An exposed β-strand poses a problem of recognition. Its backbone offers hydrogen bonds to any partner strand, but water offers them too, so a binder must also complement the surrounding side chains. The target here, an SCP domain-containing protein from Actinomycetes, presents such a strand amid loops and helices bearing charged, polar and aromatic groups.

Target sequence: MSGTPAFADDTDTVVALVNEEREAAGCSPVSVDDELTEAAQGHSRDQAERGEMGHEGSDGSRVGDRATEAGYRWSSVGENVASGTTSATRAMEMWMESSGHRENILNCKFQDIGVAQVDGYWTQDFGKPQ

Starting minibinder, 65 residues: LIYTDPEEALEEARKLGGDGYVNLPEGYILYFDKNNFIQIEQGLTSGVFRKDDDALPFIERILKQ

Modelled complex:
Amino acid sequence: MSGTPAFADDTDTVVALVNEEREAAGCSPVSVDDELTEAAQGHSRDQAERGEMGHEGSDGSRVGDRATEAGYRWSSVGENVASGTTSATRAMEMWMESSGHRENILNCKFQDIGVAQVDGYWTQDFGKPQ
Amino acid sequence: LIYTDPEEALEEARKLGGDGYVNLPEGYILYFDKNNFIQIEQGLTSGVFRKDDDALPFIERILKQ
């Protein structure tokens, strides 16, 4: 049987690290949302296929469009992207080193998160439901 | 020109109506997109808001940086 923790999913590590930072800032934890996760997965896949990191998908979509397409009903969404690593810890370090990425992570109004990584292309989508 | 009131910054962006954007500190830009949603961007981070009440606290944090 596997001697490796079932927990080799680096996206679960990102969520845990996000919630550590949010707790330290006095925010409530975010919960993993299946629709936001689907949106993040699609975007990471698109970035990896193109070899380009960014917020605009190959179809012209942005995070709000992708969240809506996945069925997430939102009043606000935020998105952070990173590339060049498959390490959850490194991706999280890169986001926390940037004031813009930090502000998404530390927005206490967000309730939900979806995280994905494909070939070193990370997407982290935050949401506040309608 | 430094905004001290998030509502003033948001109303300036609204007056531009998607034909321009407001510069905020730290390289953020604030604008209304083609769906009339509030967009706030800085580099490889993005936020979109349907409602003023969700955007205003975020703008306030940017203005206080």

All structures and outcomes are computed rather than measured, with each change in binding read from how a structure prediction model scores the variant's interface.

In the starting design, which is the first lead, the binder's fourth strand and the following loop pair with the target backbone at Glu79, Val77 and Ser75. The binder's second helix lies alongside, facing target Glu103, Asn107, Lys109 and Lys128.

## Variant 1: D53Q

D53Q, in the binder's second helix, is predicted to be harmful. Asp53 only grazes target Lys109, and the glutamine variant cannot be placed reliably on the target, so there are no new contacts to compare. The lost negative charge may matter near that lysine, but so slight a contact does not settle the cause. Asp53 stays.

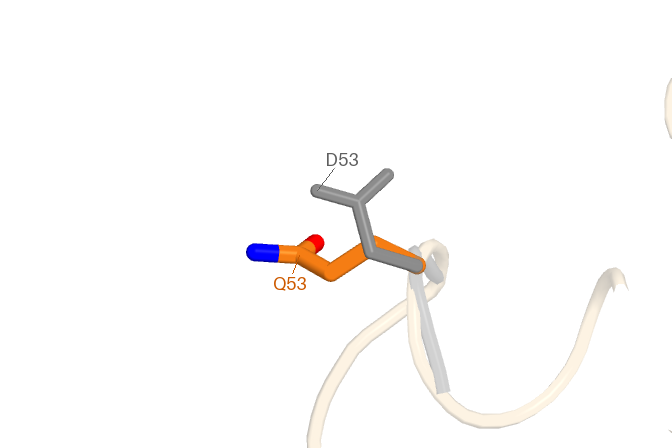
D53Q, with the old side chain gray and the new one orange; target residues, blue in close-ups, are here too distant to be drawn. These views use one predicted model apiece and draw its polar contacts as dashes; the text follows the consensus of the predictions, so the two can differ.

## Variant 2: G47V

G47V, in the fourth strand, is far superior to the starting design by the score. Gly47 hardly reaches target Val77 and Gly78, whereas Val47 rests against Gly78, although binder Asp54 loses its packing with target Lys128. A target glycine leaves room for a partner's side chain, and valine favors strand geometry, so both filling and stiffening plausibly contribute. This variant becomes the current lead.

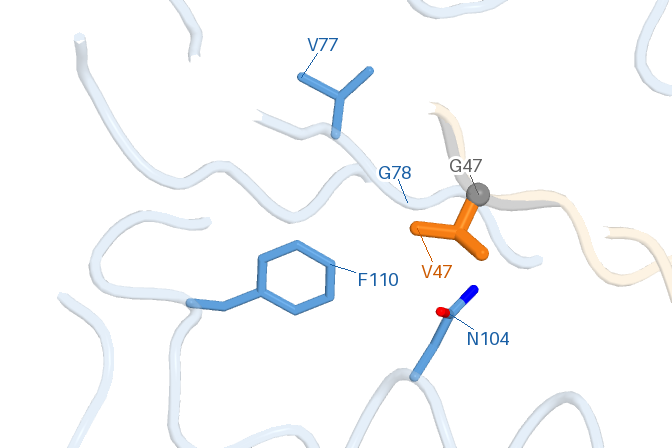
G47V with target Val77, Gly78, Asn104 and Phe110.

## Variant 3: V48F

At the next strand position, V48F is inferior by the score. Val48 lies against target Trp74 and Val77 and pairs with the Val77 backbone. Phenylalanine keeps these contacts and extends to target Arg62 and Val63. Elsewhere, binder Asp53 and Asp54 gain polar contacts with target Lys109, while binder Lys51 approaches the like-charged target Lys128. The ring may force an adjustment that costs more than the added contact returns. Val48 is retained.

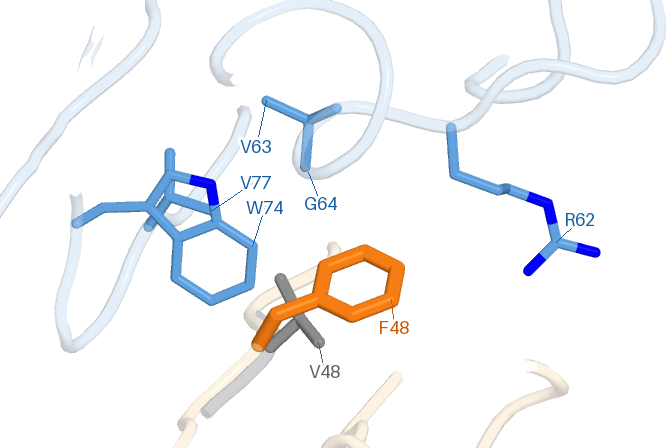
V48F with target Arg62, Val63, Trp74 and Val77.

## Variant 4: T45K

T45K, at the start of the fourth strand, is predicted to be very harmful. In the current lead, Thr45 nestles against target Gly100 and His101, hydrogen-bonds to His101, and bonds through its backbone to target His55. The lysine variant yields no trustworthy arrangement of the complex. A long, positive side chain probably suits this spot poorly, and the mutation is dropped.

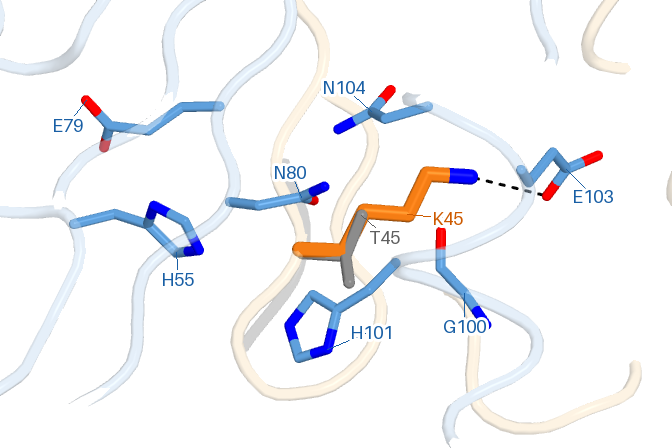
T45K with target His55, Gly100, His101 and Asn104.

## Variant 5: S46E

The neighboring mutation S46E is predicted to be helpful. Ser46 touches target His55, and its backbone hydrogen-bonds to target Glu79 and Asn104. Glutamate preserves all of this while reaching target Arg62 and Val63, forming a salt bridge with the arginine. The gain likely comes from adding a complementary charge and some packing without disturbing the strand pairing. Glu46 joins Val47 in the current lead.

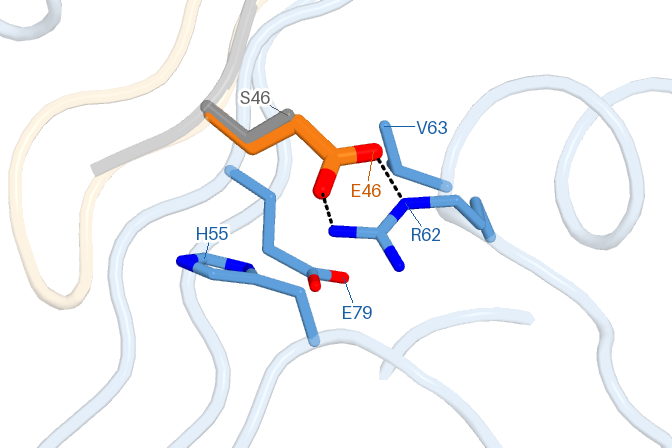
S46E with target His55, Arg62, Val63 and Glu79.

## Variant 6: Q42D

Q42D, in the third strand, is predicted to be harmless, though it brings no gain. Gln42 hydrogen-bonds to target Ser99 and the Gly100 backbone; the shorter aspartate merely brushes Gly100. Binder Leu44 also loses its packing against target Met53 and Val81. These contacts therefore seem to contribute little in this setting. The current lead keeps Gln42.

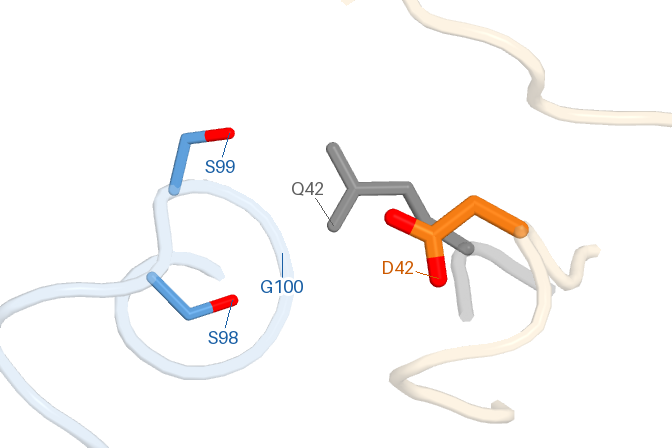
Q42D with target Ser98, Ser99 and Gly100.

## Variant 7: Y31D

By the score, Y31D in the second strand is inferior to the current lead. Tyr31 makes only glancing contact with target Arg62, and aspartate finds no stable partner on the target despite the nearby positive charge. The interface contacts do not explain the result; the ring may instead support the binder's own fold. Tyr31 stays.

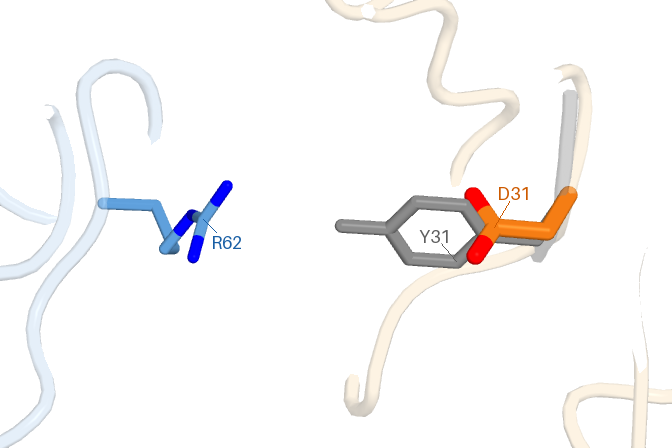
Y31D with target Arg62.

## Variant 8: R61W

R61W, in the second helix, is predicted to be harmful. Arg61 forms a salt bridge with target Glu103. Tryptophan still lies against that glutamate but cannot balance its charge. Covering a carboxylate with a largely nonpolar ring is probably a poor exchange for an ion pair, and the arginine is kept.

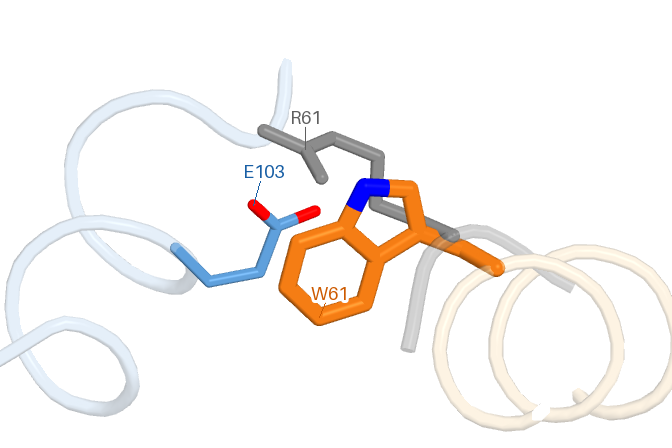
R61W with target Glu103.

## Variant 9: E46K

The charge reversal E46K is far inferior by the score. Lysine maintains the fourth strand's backbone bonds to target Glu79 and Asn104, along with the His55 contact. However, it gives up the packing against target Arg62 and Val63 and puts a positive charge beside the arginine in place of the salt bridge. The order of glutamate, then serine, then lysine suggests that charge governs this position. Glu46 remains.

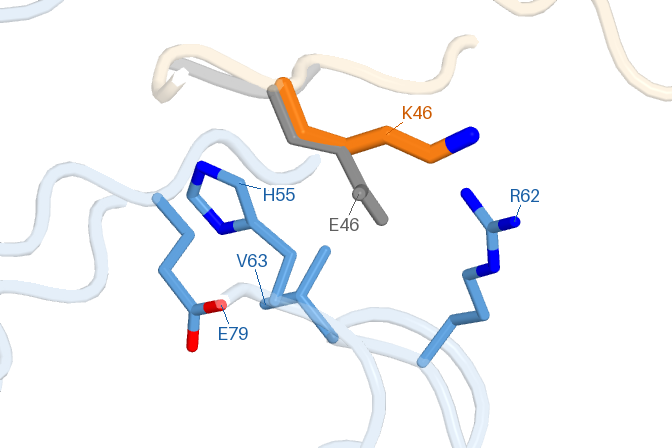
E46K with target His55, Arg62, Val63 and Glu79.

## Variant 10: V48T

V48T, which swaps a methyl group for a hydroxyl in the fourth strand, is predicted to be harmful. Threonine retains the contact with target Trp74 and the backbone bond to Val77, but no longer packs against Val77. Since phenylalanine also falls short, the position appears to favor a side chain that is both compact and nonpolar. Valine stays.

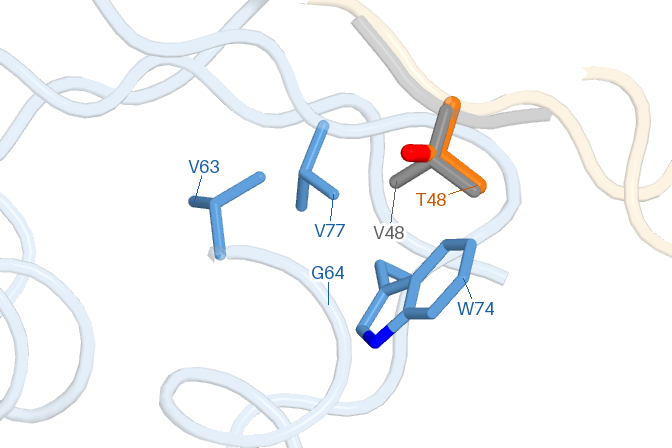
V48T with target Val63, Gly64, Trp74 and Val77.

## Variant 11: D54V

D54V, in the second helix, is about level with the current lead by the score. The salt bridge from Asp54 to target Lys128 disappears, while valine settles against target Ser75 and the backbone of binder Val48 gains a hydrogen bond to target Ser76. Either the changes offset each other or the ion pair is worth little. The mutation is not carried forward.

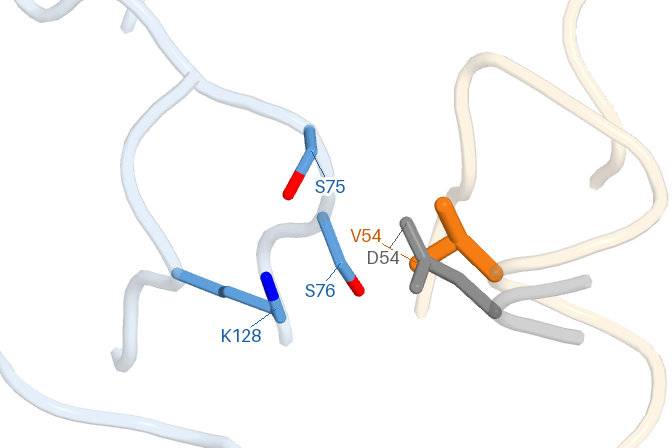
D54V with target Ser75, Ser76 and Lys128.

## Variant 12: T45E

T45E is superior by the score. Glutamate keeps the backbone bond to target His55 and the packing against His101, but trades threonine's hydrogen bonds with His101 for bonds to the backbone of target Glu103 and Asn104. These residues lie in the first turn of a helix, where free amide groups commonly welcome a carboxylate.

The surroundings shift too. Binder Tyr28 bonds to target Gly100 and binder Gly43 to target His55, while binder Gln42 releases target Ser99 and Gly100. Helix capping may thus be only part of the benefit. The current lead now carries Glu45, Glu46 and Val47.

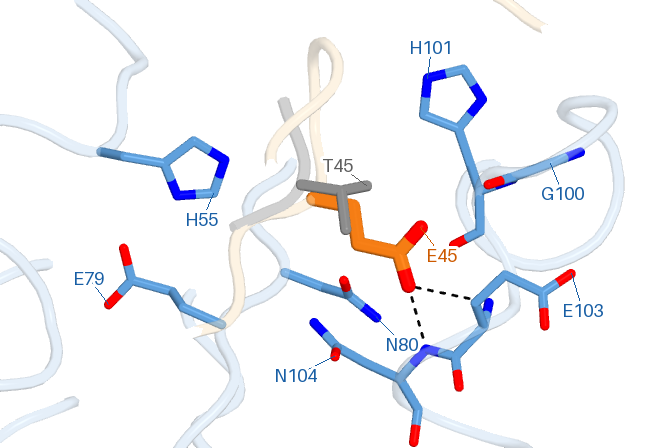
T45E with target His55, Gly100, His101, Glu103 and Asn104.

## Variant 13: E45Y

At the same position, E45Y is predicted to be very harmful. Tyrosine spreads over target Gly100, His101, Glu103 and Asn104 but lacks glutamate's hydrogen bonds to the helix backbone. The bonds from binder Tyr28 and Gly43 also vanish, although others form at binder Asn35, Gln42 and Leu44. A bulky ring seems ill suited to this polar niche, and Glu45 is kept.

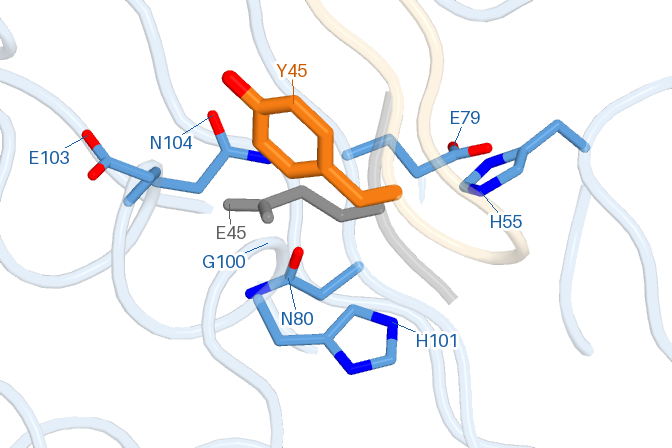
E45Y with target His55, Gly100, His101, Glu103 and Asn104.

## Variant 14: P57Y

P57Y, in the second helix, is predicted to be neutral. Pro57 scarcely meets target Lys109, whereas tyrosine leans on both Lys109 and Asn107. Meanwhile, binder Phe58 loses contact with target Asn107, and binder Asp54 loses a hydrogen bond to target Ser75. The larger residue apparently redistributes contact with no net benefit, so Pro57 stays.

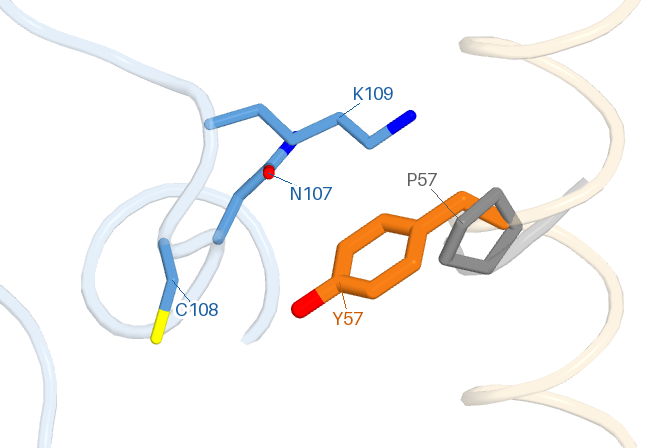
P57Y with target Asn107, Cys108 and Lys109.

## Variant 15: F58M

One residue along the helix, F58M is far inferior by the score. Phe58 spans target Glu103 and Asn107, but methionine reaches only Glu103. Binder Glu45 also loses its packing against Glu103 and its bond to that residue's backbone, and binder Gly43 lets go of target His55. Some contacts form elsewhere, yet the rigid ring may seat this part of the interface as a flexible chain cannot. Phe58 is retained.

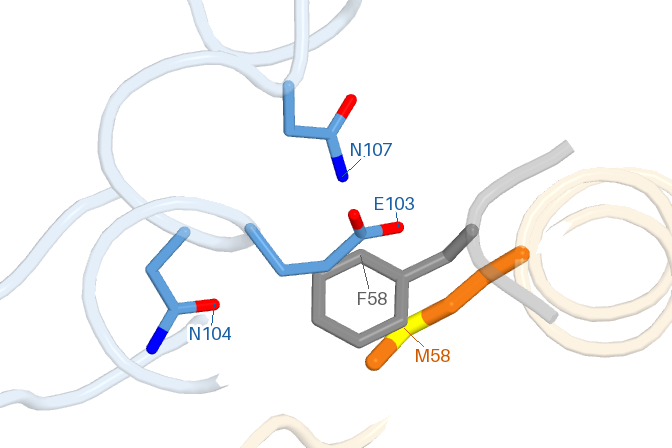
F58M with target Glu103, Asn104 and Asn107.

## Variant 16: R50V

R50V, in the loop after the fourth strand, is predicted to be very harmful. Arg50 lies along target Trp74 and Ser75, hydrogen-bonds to the Trp74 backbone, and pairs its own backbone with that of Ser75. Valine only skims target Ser75 and Ser76, and binder Leu44 loses its packing with target Val81. Arginine probably fastens this end of the paired strands, and it stays.

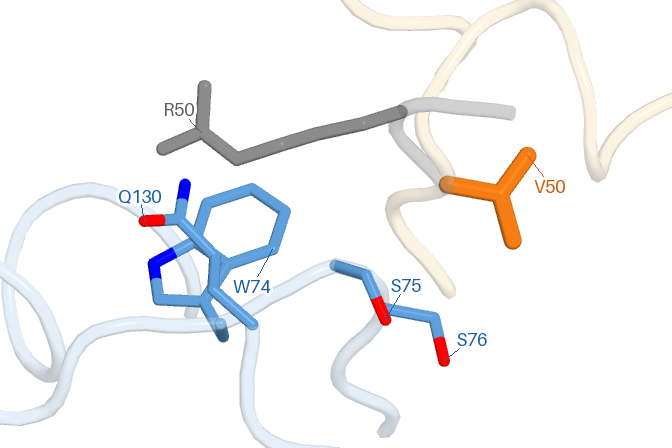
R50V with target Trp74, Ser75, Ser76 and Gln130.

## Variant 17: E45S

E45S is predicted to be harmless, ranking about even with the current lead. Serine gives up the bonds to the target backbone at Glu103 and Asn104 and bonds to that of Gly100 instead. Binder Gln42 regains target Ser99 and Gly100, while the bonds from binder Tyr28 and Gly43 are lost. An alternative polar network apparently serves as well, so negative charge is not required here. The contacts do not make clear why serine matches glutamate when threonine does not. Glu45 remains.

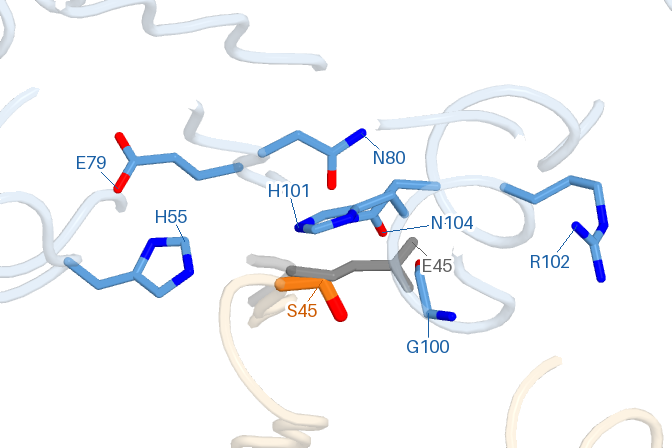
E45S with target His55, Gly100, His101 and Asn104.

## What the target favors

The best design overall is variant 12, which combines G47V, S46E and T45E. It is far superior to the start by the score, and its interface is predicted with confidence.

Final sequence: LIYTDPEEALEEARKLGGDGYVNLPEGYILYFDKNNFIQIEQGLEEVVFRKDDDALPFIERILKQ

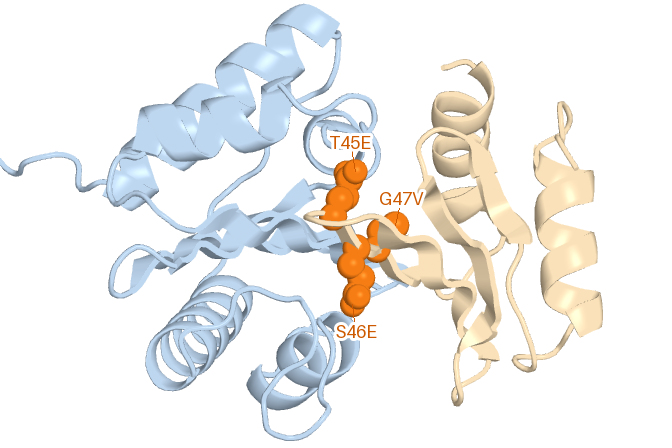
The final complex, with the target pale blue, the binder pale orange and the side chains changed by T45E, S46E and G47V as orange spheres.

The predictions favor a binder strand paired with the target backbone from Ser75 to Glu79, with each side chain matched to its surroundings. Binder position 45 does best with glutamate or serine, bonding to the target backbone around Gly100 to Asn104, and poorly with lysine or tyrosine. Position 46 favors a negative charge facing target Arg62 and strongly disfavors lysine. Valine is much preferred to glycine at 47, over target Gly78, and to either phenylalanine or threonine at 48, beside target Trp74.

Around that strand, the predictions favor keeping binder Arg50 along target Trp74 and Ser75, binder Phe58 across target Glu103 and Asn107, and binder Arg61 paired with Glu103. Binder Tyr31 and Asp53 are also worth keeping despite their scant contacts, whereas positions 42, 54 and 57 each tolerate the one substitution tried. Bulk added merely to touch more of the target is best avoided, since none of the aromatic replacements improves predicted binding.